# Side-chain chemistry at an antibody interface with a Brevibacillus protein

A surface that mixes charged and nonpolar side chains poses a chemical problem: a binder must cover hydrocarbon while compensating the polar groups it removes from water. Here an antibody Fv meets such a surface on ABC-three component system middle component 6 from Brevibacillus.

Target sequence, possibly a single domain: MKLTPNKHFNVQKSLLVKTTFLINILVSEPYVKFDELYRRYIAKDSGNDFKSFILALDLLFVLGKIRYFKDNDTIGLIINETK

Starting Fv: VH: QVQLQESGPGLVAPSQSLSITCTVSGFSLTRYGVNWVRQPPGKGLEWLGMIRWNGITAYNSALKSRLSISKDNSKSQVFLKMNSLHTDDTARYYCARNSSSGINYWGQGTTVTVSS VL: DIVLTQSPASLSASVGETVTITCRASGNIENELAWYQQKQGKSPQLLVYYAKFLADGVPSRFSGSGSGTQYSLKINSLQPDDFGSYYCQHTDLPKTFGGGTKLEIK

Structure prediction before any mutation:
Amino acid sequence: MKLTPNKHFNVQKSLLVKTTFLINILVSEPYVKFDELYRRYIAKDSGNDFKSFILALDLLFVLGKIRYFKDNDTIGLIINETK
Amino acid sequence: QVQLQESGPGLVAPSQSLSITCTVSGFSLTRYGVNWVRQPPGKGLEWLGMIRWNGITAYNSALKSRLSISKDNSKSQVFLKMNSLHTDDTARYYCARNSSSGINYWGQGTTVTVSS
Amino acid sequence: DIVLTQSPASLSASVGETVTITCRASGNIENELAWYQQKQGKSPQLLVYYAKFLADGVPSRFSGSGSGTQYSLKINSLQPDDFGSYYCQHTDLPKTFGGGTKLEIK
Repeated sequence: MKLTPNKHFNVQKSLLVKTTFLINILVSEPYVKFDELYRRYIAKDSGNDFKSFILALDLLFVLGKIRYFKDNDTIGLIINETK
Repeated sequence: QVQLQESGPGLVAPSQSLSITCTVSGFSLTRYGVNWVRQPPGKGLEWLGMIRWNGITAYNSALKSRLSISKDNSKSQVFLKMNSLHTDDTARYYCARNSSSGINYWGQGTTVTVSS
Repeated sequence: DIVLTQSPASLSASVGETVTITCRASGNIENELAWYQQKQGKSPQLLVYYAKFLADGVPSRFSGSGSGTQYSLKINSLQPDDFGSYYCQHTDLPKTFGGGTKLEIK
């Protein structure tokens, strides 16, 4: 009997990997142009596409980790000072 | 418009300490980190360390015990200190702006000679 | 710490030729690699970042490629202005440079 990977577990792990990649860039440089961030994302893995990029950004946005600056098309890291 | 300029002592005796100041303009140290790189005469580039936008530092593993990097955001200055100098610390010392697109702006460098 | 081995250490080539410089990493660096050009007496200048993206203002005759532990910088149609030294750099912490490649135009 062959065990196949749990599809839901693989999707969650893949999204976590993608969001971790993006946040590591932003920790190093807290304001990055949208298209530069996307360029790095696409180059990281041949399976990465625009849809998964937006999903990863949406997750980071919902978690309150990033914001978008429309005037210069820039993604910024939010530094929370709560506690 | 982005500029970095190093200012150092020129000549330093062995066993003494080196202090170099990097003065930056055209960008904020609260948004970009700065690397320190040196180049001995006729030799290659050696990364010394960096300070991130948030003040977190990282150092070359072999030199870590002798290095200290700090900054003053309000003065737009980054500082390199290296203790216990040897003659083979003679080099041109650069500061350079870090970014997600690599080390994209470099100062002209300052030469430090360690000699008796 | 990642050790980068560049080859060749030096090379000579004629204007109009195509050359390739290689950079081997001691471990998988996942495209965290940059290339720099340094002309005699000048500061280094960024050519390529994240293994394959050209920095602003770099002519398209330069290209970077590779993955894993093996990376290359290719210069098509060498110009007189291309001579100097070339360095690869591991861009994750702690950062490291390759030993350099000196390119002489003949």

Numbering is sequential along each chain, not by antibody convention. All structures and binding outcomes are computational predictions rather than measurements.

Initially, the heavy chain contacts the target mainly around Val27 to Tyr31, while the light chain faces the helical stretch from target Glu36 to Lys44. Each round modifies the best design so far, called the template.

## 1. Heavy-chain S100G

With S100G, the predicted verdict is weaker binding, and the template stands. Heavy-chain Ser100, in CDR-H3, hydrogen-bonds to target Glu29 and, through its backbone, to Glu29 and Arg40. The glycine variant cannot be placed reliably, so a lost hydroxyl and a looser loop are only possible explanations.

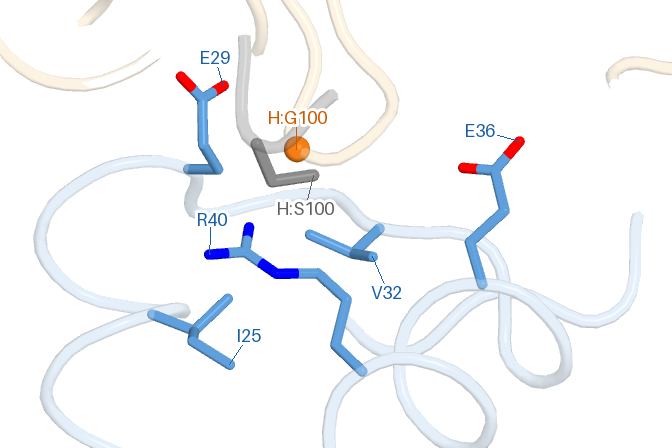
Heavy-chain S100G, with the old side chain gray, the new residue orange and target residues, including Glu29 and Arg40, blue. The close-ups each come from a single predicted structure, whose polar contacts are dashed; the description keeps to bonds found in a majority of the models.

## 2. Heavy-chain R31N

Following R31N, the Fv is predicted to bind far more weakly, so arginine stays. Heavy-chain Arg31, in CDR-H1, lies against target Tyr31. Asparagine may be too short and polar to cover that ring, although the variant yields no dependable structure to confirm this.

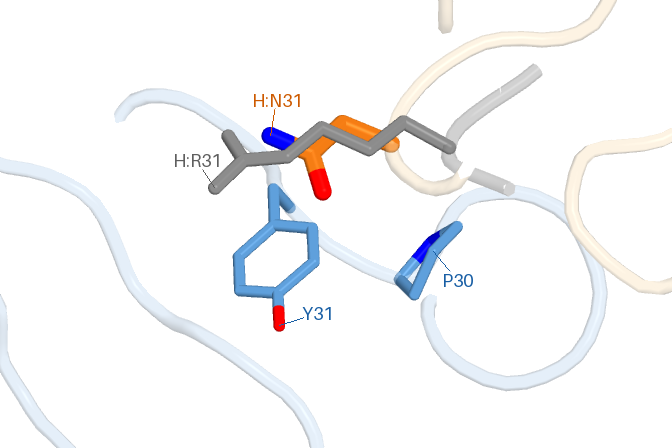
Heavy-chain R31N beside target Pro30 and Tyr31.

## 3. Light-chain Y49L

With Y49L in place, modelled binding is about the same as for the template, which is retained. Light-chain Tyr49, a framework residue, rests against target Glu36 and hydrogen-bonds to Glu36 and Arg39, whereas leucine only grazes Arg39. Elsewhere, heavy-chain Tyr32 reaches target Tyr31, while contacts with target Leu77 and Phe21 lapse. The original hydrogen bonds may contribute little overall.

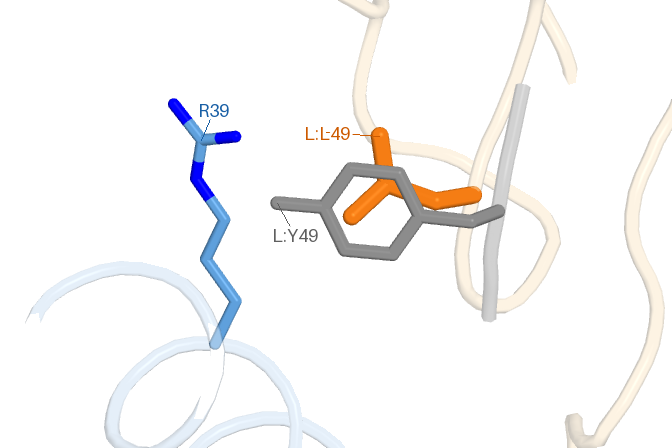
Light-chain Y49L near target Arg39, with the old binder superimposed on the new pose.

## 4. Light-chain N31L

The N31L variant, set against the template, is a stronger predicted binder and replaces it. Light-chain Asn31, in CDR-L1, scarcely reaches target Ala43, but leucine settles against it. A nonpolar partner plausibly suits the alanine methyl group better, even though light-chain Tyr50 loses contact with target Phe21.

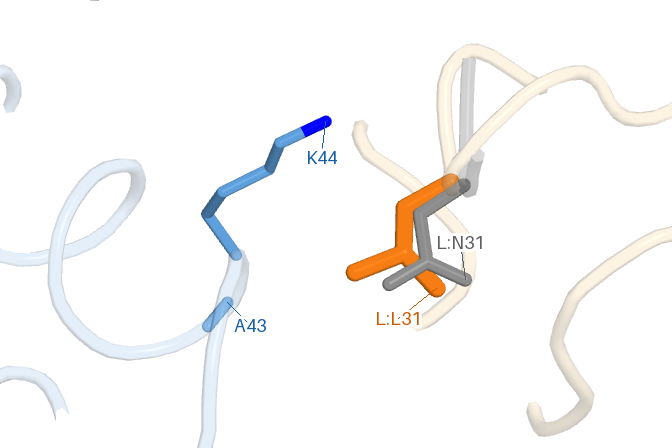
Light-chain N31L beside target Ala43 and Lys44.

## 5. Heavy-chain W53H

With W53H in place, the Fv is predicted to underperform the template by a wide margin, and tryptophan stays. Heavy-chain Trp53, in CDR-H2, hydrogen-bonds to the backbone of target Val27 and covers a nonpolar patch including Pro30 and Ile79. The histidine variant's placement is uncertain, but its smaller, more polar ring probably cannot fill both roles.

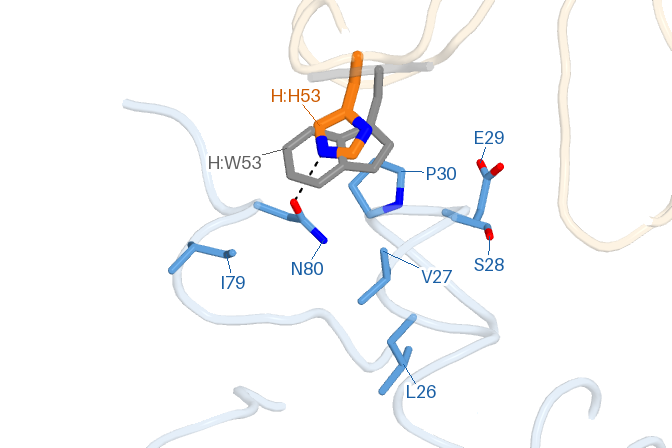
Heavy-chain W53H among target residues including Val27, Pro30 and Ile79.

## 6. Light-chain Y49W

The outcome of Y49W is a predicted gain in binding, and the substitution is carried forward. Light-chain Trp49 trades the tyrosine's hydrogen bonds for packing against target Glu36, Arg39 and Arg40, whose hydrocarbon segments may suit a broad indole.

Heavy-chain adjustments could also contribute. Its Tyr32 meets target Tyr31, its Asn98 gains a hydrogen bond to target Glu29, and its Ser100 switches from hydrogen bonding to packing against that glutamate.

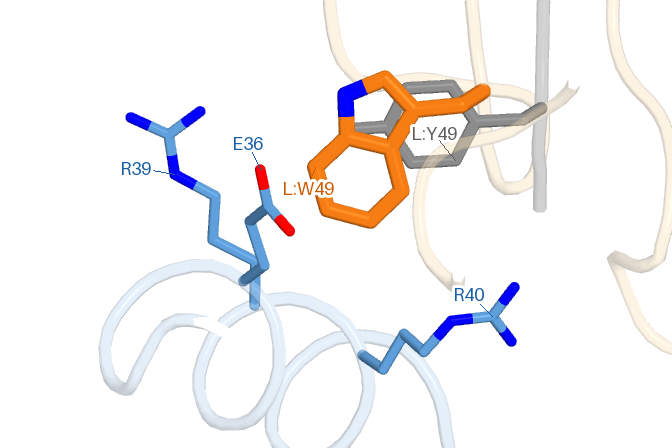
Light-chain Y49W with target Glu36, Arg39 and Arg40.

## 7. Heavy-chain S99T and light-chain F53T

For S99T with F53T, the computed verdict is much weaker binding, and neither is kept. Heavy-chain residue 99 only brushes target Glu29, as serine or threonine. Light-chain Phe53, in CDR-L2, covers target Arg39 and Ala43, whereas threonine retains only Arg39. Light-chain Leu31 also leaves target Ala43, although heavy-chain Ser101 gains packing against target Glu36. Uncovering the alanine may be costly, but the substitutions' effects cannot be separated.

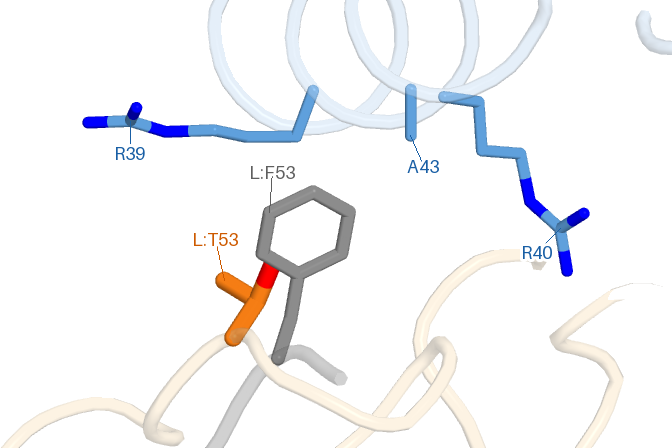
Light-chain F53T with target Arg39, Arg40 and Ala43.

## 8. Light-chain F53W

Following F53W, the Fv is expected to bind about as strongly as before, so the template stands. Tryptophan preserves contact with target Arg39 and Ala43, reaches Ile42 and hydrogen-bonds to the Arg39 backbone. Heavy-chain Ser101 also gains packing against target Glu36. The contacts do not explain why these additions bring no benefit.

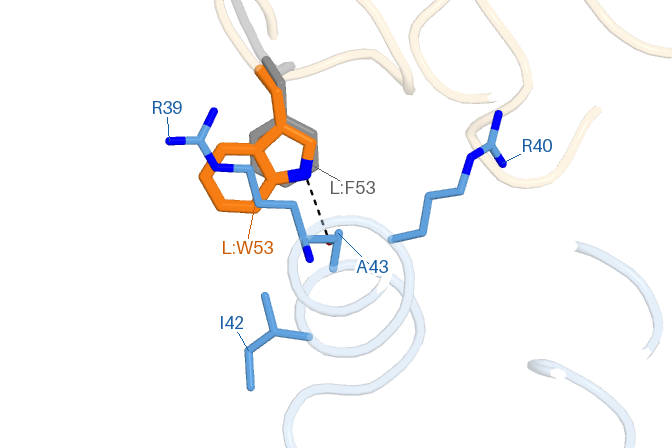
Light-chain F53W with target Arg39, Arg40, Ile42 and Ala43.

## 9. Heavy-chain N98P

With N98P in place, predicted binding is weaker than for the template, and asparagine stays. Heavy-chain Asn98, in CDR-H3, hydrogen-bonds to target Glu29; proline has no donor and makes only marginal contact. New hydrogen bonds from heavy-chain Ser100 to target Glu29 and Glu36 apparently fail to compensate, and proline may also constrain the loop.

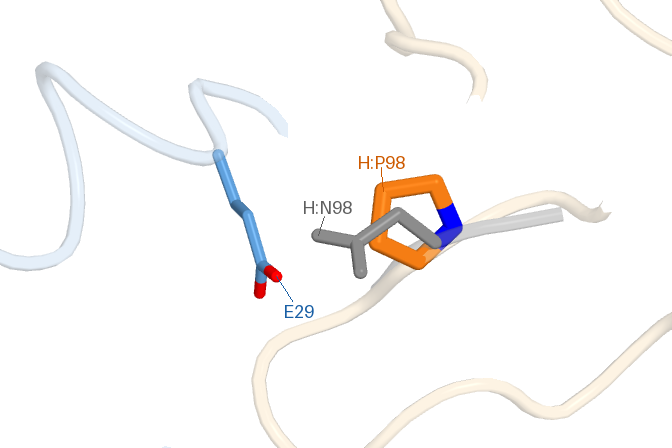
Heavy-chain N98P beside target Glu29.

## 10. Heavy-chain R52S

The R52S variant, set against the template, is a weaker predicted binder and is dropped. Heavy-chain Arg52, in CDR-H2, only skims target Ser28, and serine has no persistent target contact. Heavy-chain Ser100 meanwhile gains a hydrogen bond to target Glu36. These small changes leave the loss unexplained.

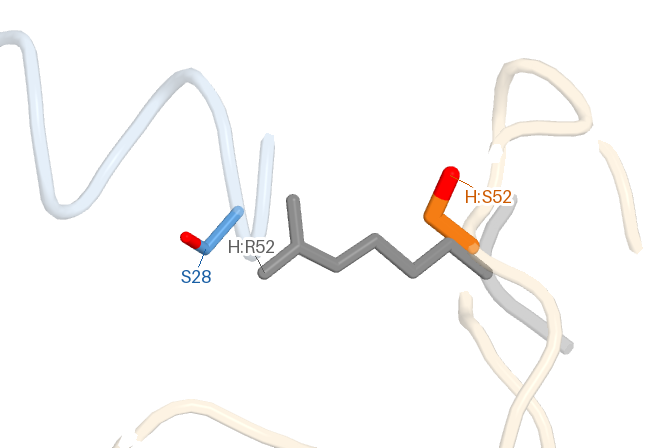
Heavy-chain R52S near target Ser28.

## 11. Heavy-chain N98H

With N98H in place, the modelled Fv greatly underperforms the template, which is retained. Histidine loses the asparagine's hydrogen bond to target Glu29, although heavy-chain Ser100 regains a backbone bond there. Together with the proline result, this suggests that the amide's reach and geometry matter, with histidine's bulk perhaps adding a penalty.

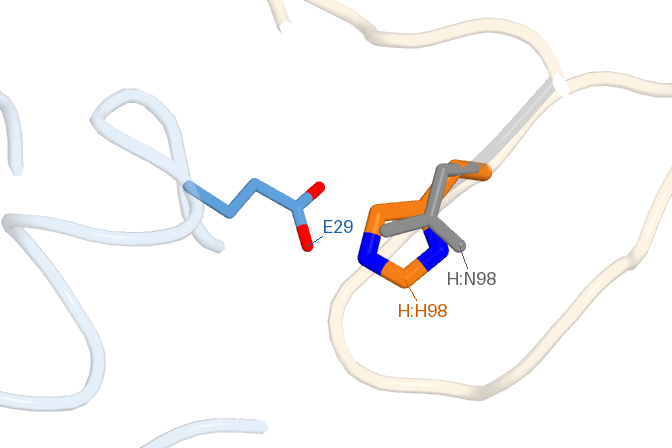
Heavy-chain N98H beside target Glu29.

## 12. Light-chain F53E

The outcome of F53E is a predicted loss of binding strength, so phenylalanine stays. Glutamate remains against target Arg39 and forms a salt bridge with it, but gives up target Ala43. The ion pair probably cannot repay the lost nonpolar contact and the cost of dehydrating a carboxylate.

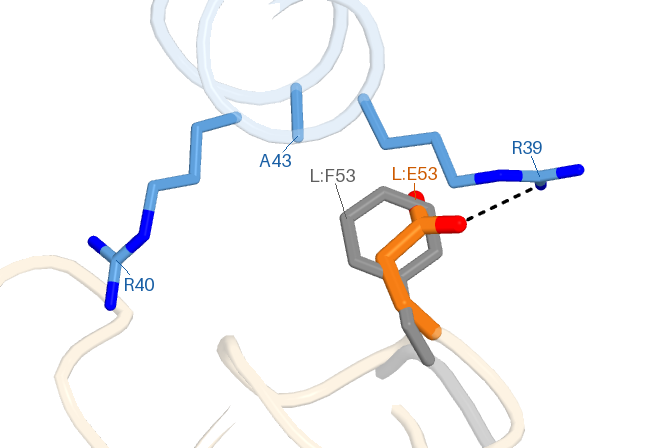
Light-chain F53E with target Arg39, Arg40 and Ala43.

## 13. Heavy-chain R31L

For R31L, the computed verdict is steady binding, and the template is unchanged. Heavy-chain Arg31 by now both hydrogen-bonds to target Tyr31 and lies against it; leucine keeps only the packing. Given the earlier asparagine result, covering the ring appears more important than charge or hydrogen bonding.

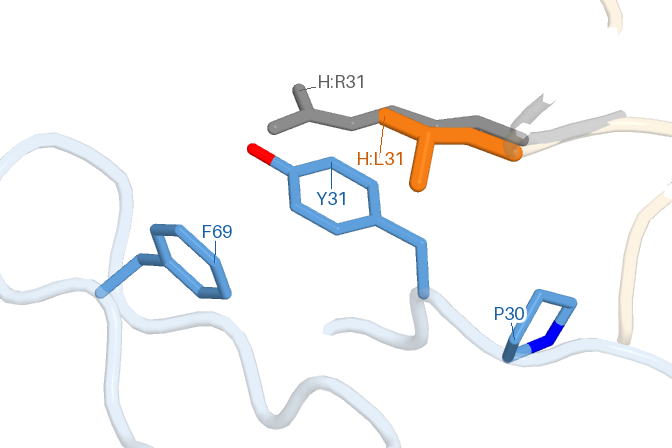
Heavy-chain R31L with target Pro30, Tyr31 and Phe69.

## 14. Heavy-chain S100M and light-chain F53L

Following S100M and F53L, the Fv is predicted to bind more strongly, and both enter the template. Heavy-chain Ser100 contacts target Glu29 and Val32 and makes a backbone hydrogen bond to Arg40. Methionine loses that bond but extends the packing to target Ile25, Glu36, Leu37 and Arg40. Light-chain Leu53 keeps target Arg39 and Ala43 and adds Arg40.

Nearby, light-chain Tyr50 gains contact with target Lys44, the light-chain Leu54 backbone bonds to target Arg39, and light-chain Asp56 approaches the like-charged target Glu36. Light-chain Leu31 and Trp49 lose target Ala43 and Arg39, respectively. This round alone cannot apportion the credit.

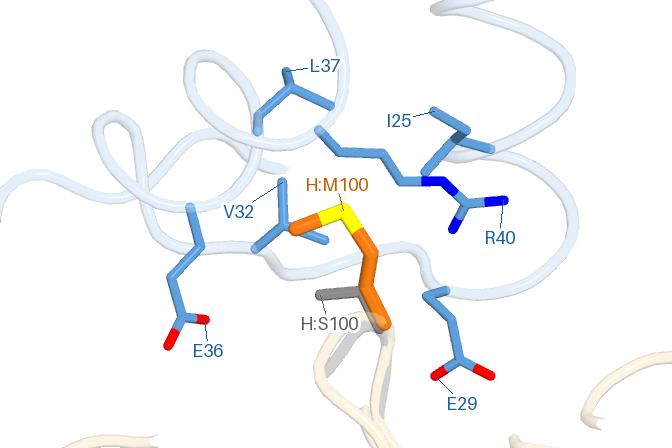
Heavy-chain S100M with target Ile25, Glu29, Val32, Glu36, Leu37 and Arg40.

## 15. Heavy-chain M100S

With M100S in place, predicted binding is weaker than for the template, so methionine stays. Serine recovers its backbone bond to target Arg40, but its packing shrinks to Glu29 and Val32. Heavy-chain Ser101 loses its bond to target Glu36, while light-chain Lys52 gains one to the backbone of target Ala43. Because light-chain Leu53 remains, this reversion isolates a benefit from methionine, probably through filling a partly nonpolar recess.

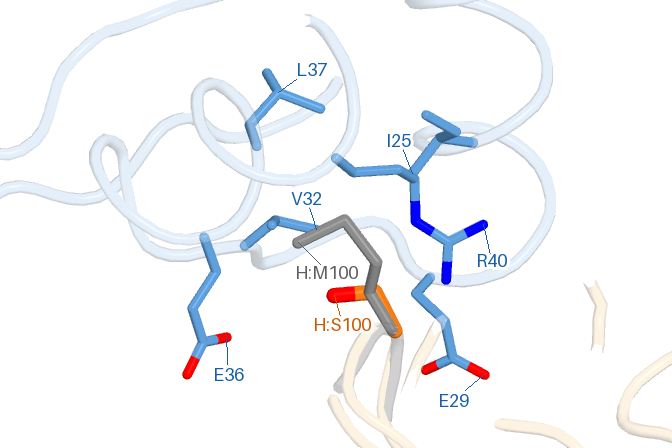
Heavy-chain M100S with target Ile25, Glu29, Val32, Glu36, Leu37 and Arg40.

## The resulting design and the target's preferences

The best design comes from round 14 and combines heavy-chain S100M with light-chain N31L, Y49W and F53L. Its interface is confidently modelled, and its predicted binding is far better than that of the starting Fv.

Final Fv: VH: QVQLQESGPGLVAPSQSLSITCTVSGFSLTRYGVNWVRQPPGKGLEWLGMIRWNGITAYNSALKSRLSISKDNSKSQVFLKMNSLHTDDTARYYCARNSMSGINYWGQGTTVTVSS VL: DIVLTQSPASLSASVGETVTITCRASGNIELELAWYQQKQGKSPQLLVWYAKLLADGVPSRFSGSGSGTQYSLKINSLQPDDFGSYYCQHTDLPKTFGGGTKLEIK

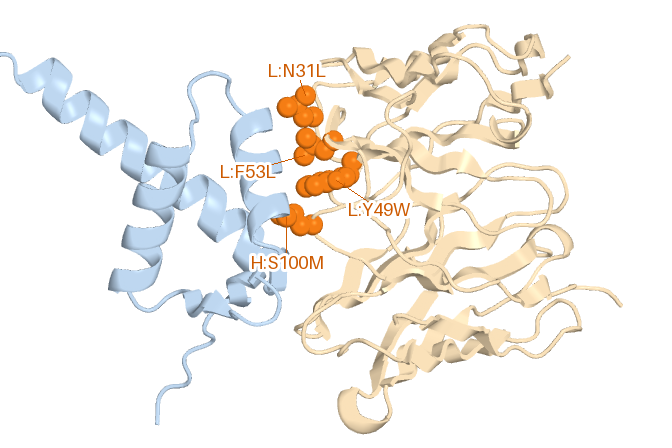
The final complex, with the target pale blue, the binder pale orange and the substituted side chains as orange spheres.

The predictions favor nonpolar coverage, even beside charged target residues. They prefer a long, flexible hydrophobic side chain at heavy-chain 100 and a broad aromatic at light-chain 49. Hydrophobic residues suit light-chain 53, over target Arg39 and Ala43, and leucine is favored at light-chain 31, although its Ala43 contact does not persist. Heavy-chain 31 accepts arginine or leucine against target Tyr31.

They also favor keeping heavy-chain Trp53 at target Val27, Pro30 and Ile79, heavy-chain Asn98 as a donor to target Glu29, and, for unclear reasons, heavy-chain Arg52. Salt bridges from light-chain Glu30 and Glu32 to target Lys44 and Arg40 persist but are untested. The predictions disfavor glycine at heavy-chain 100, proline or histidine at heavy-chain 98, and smaller polar or acidic replacements at the packing positions, even where these offer a new salt bridge.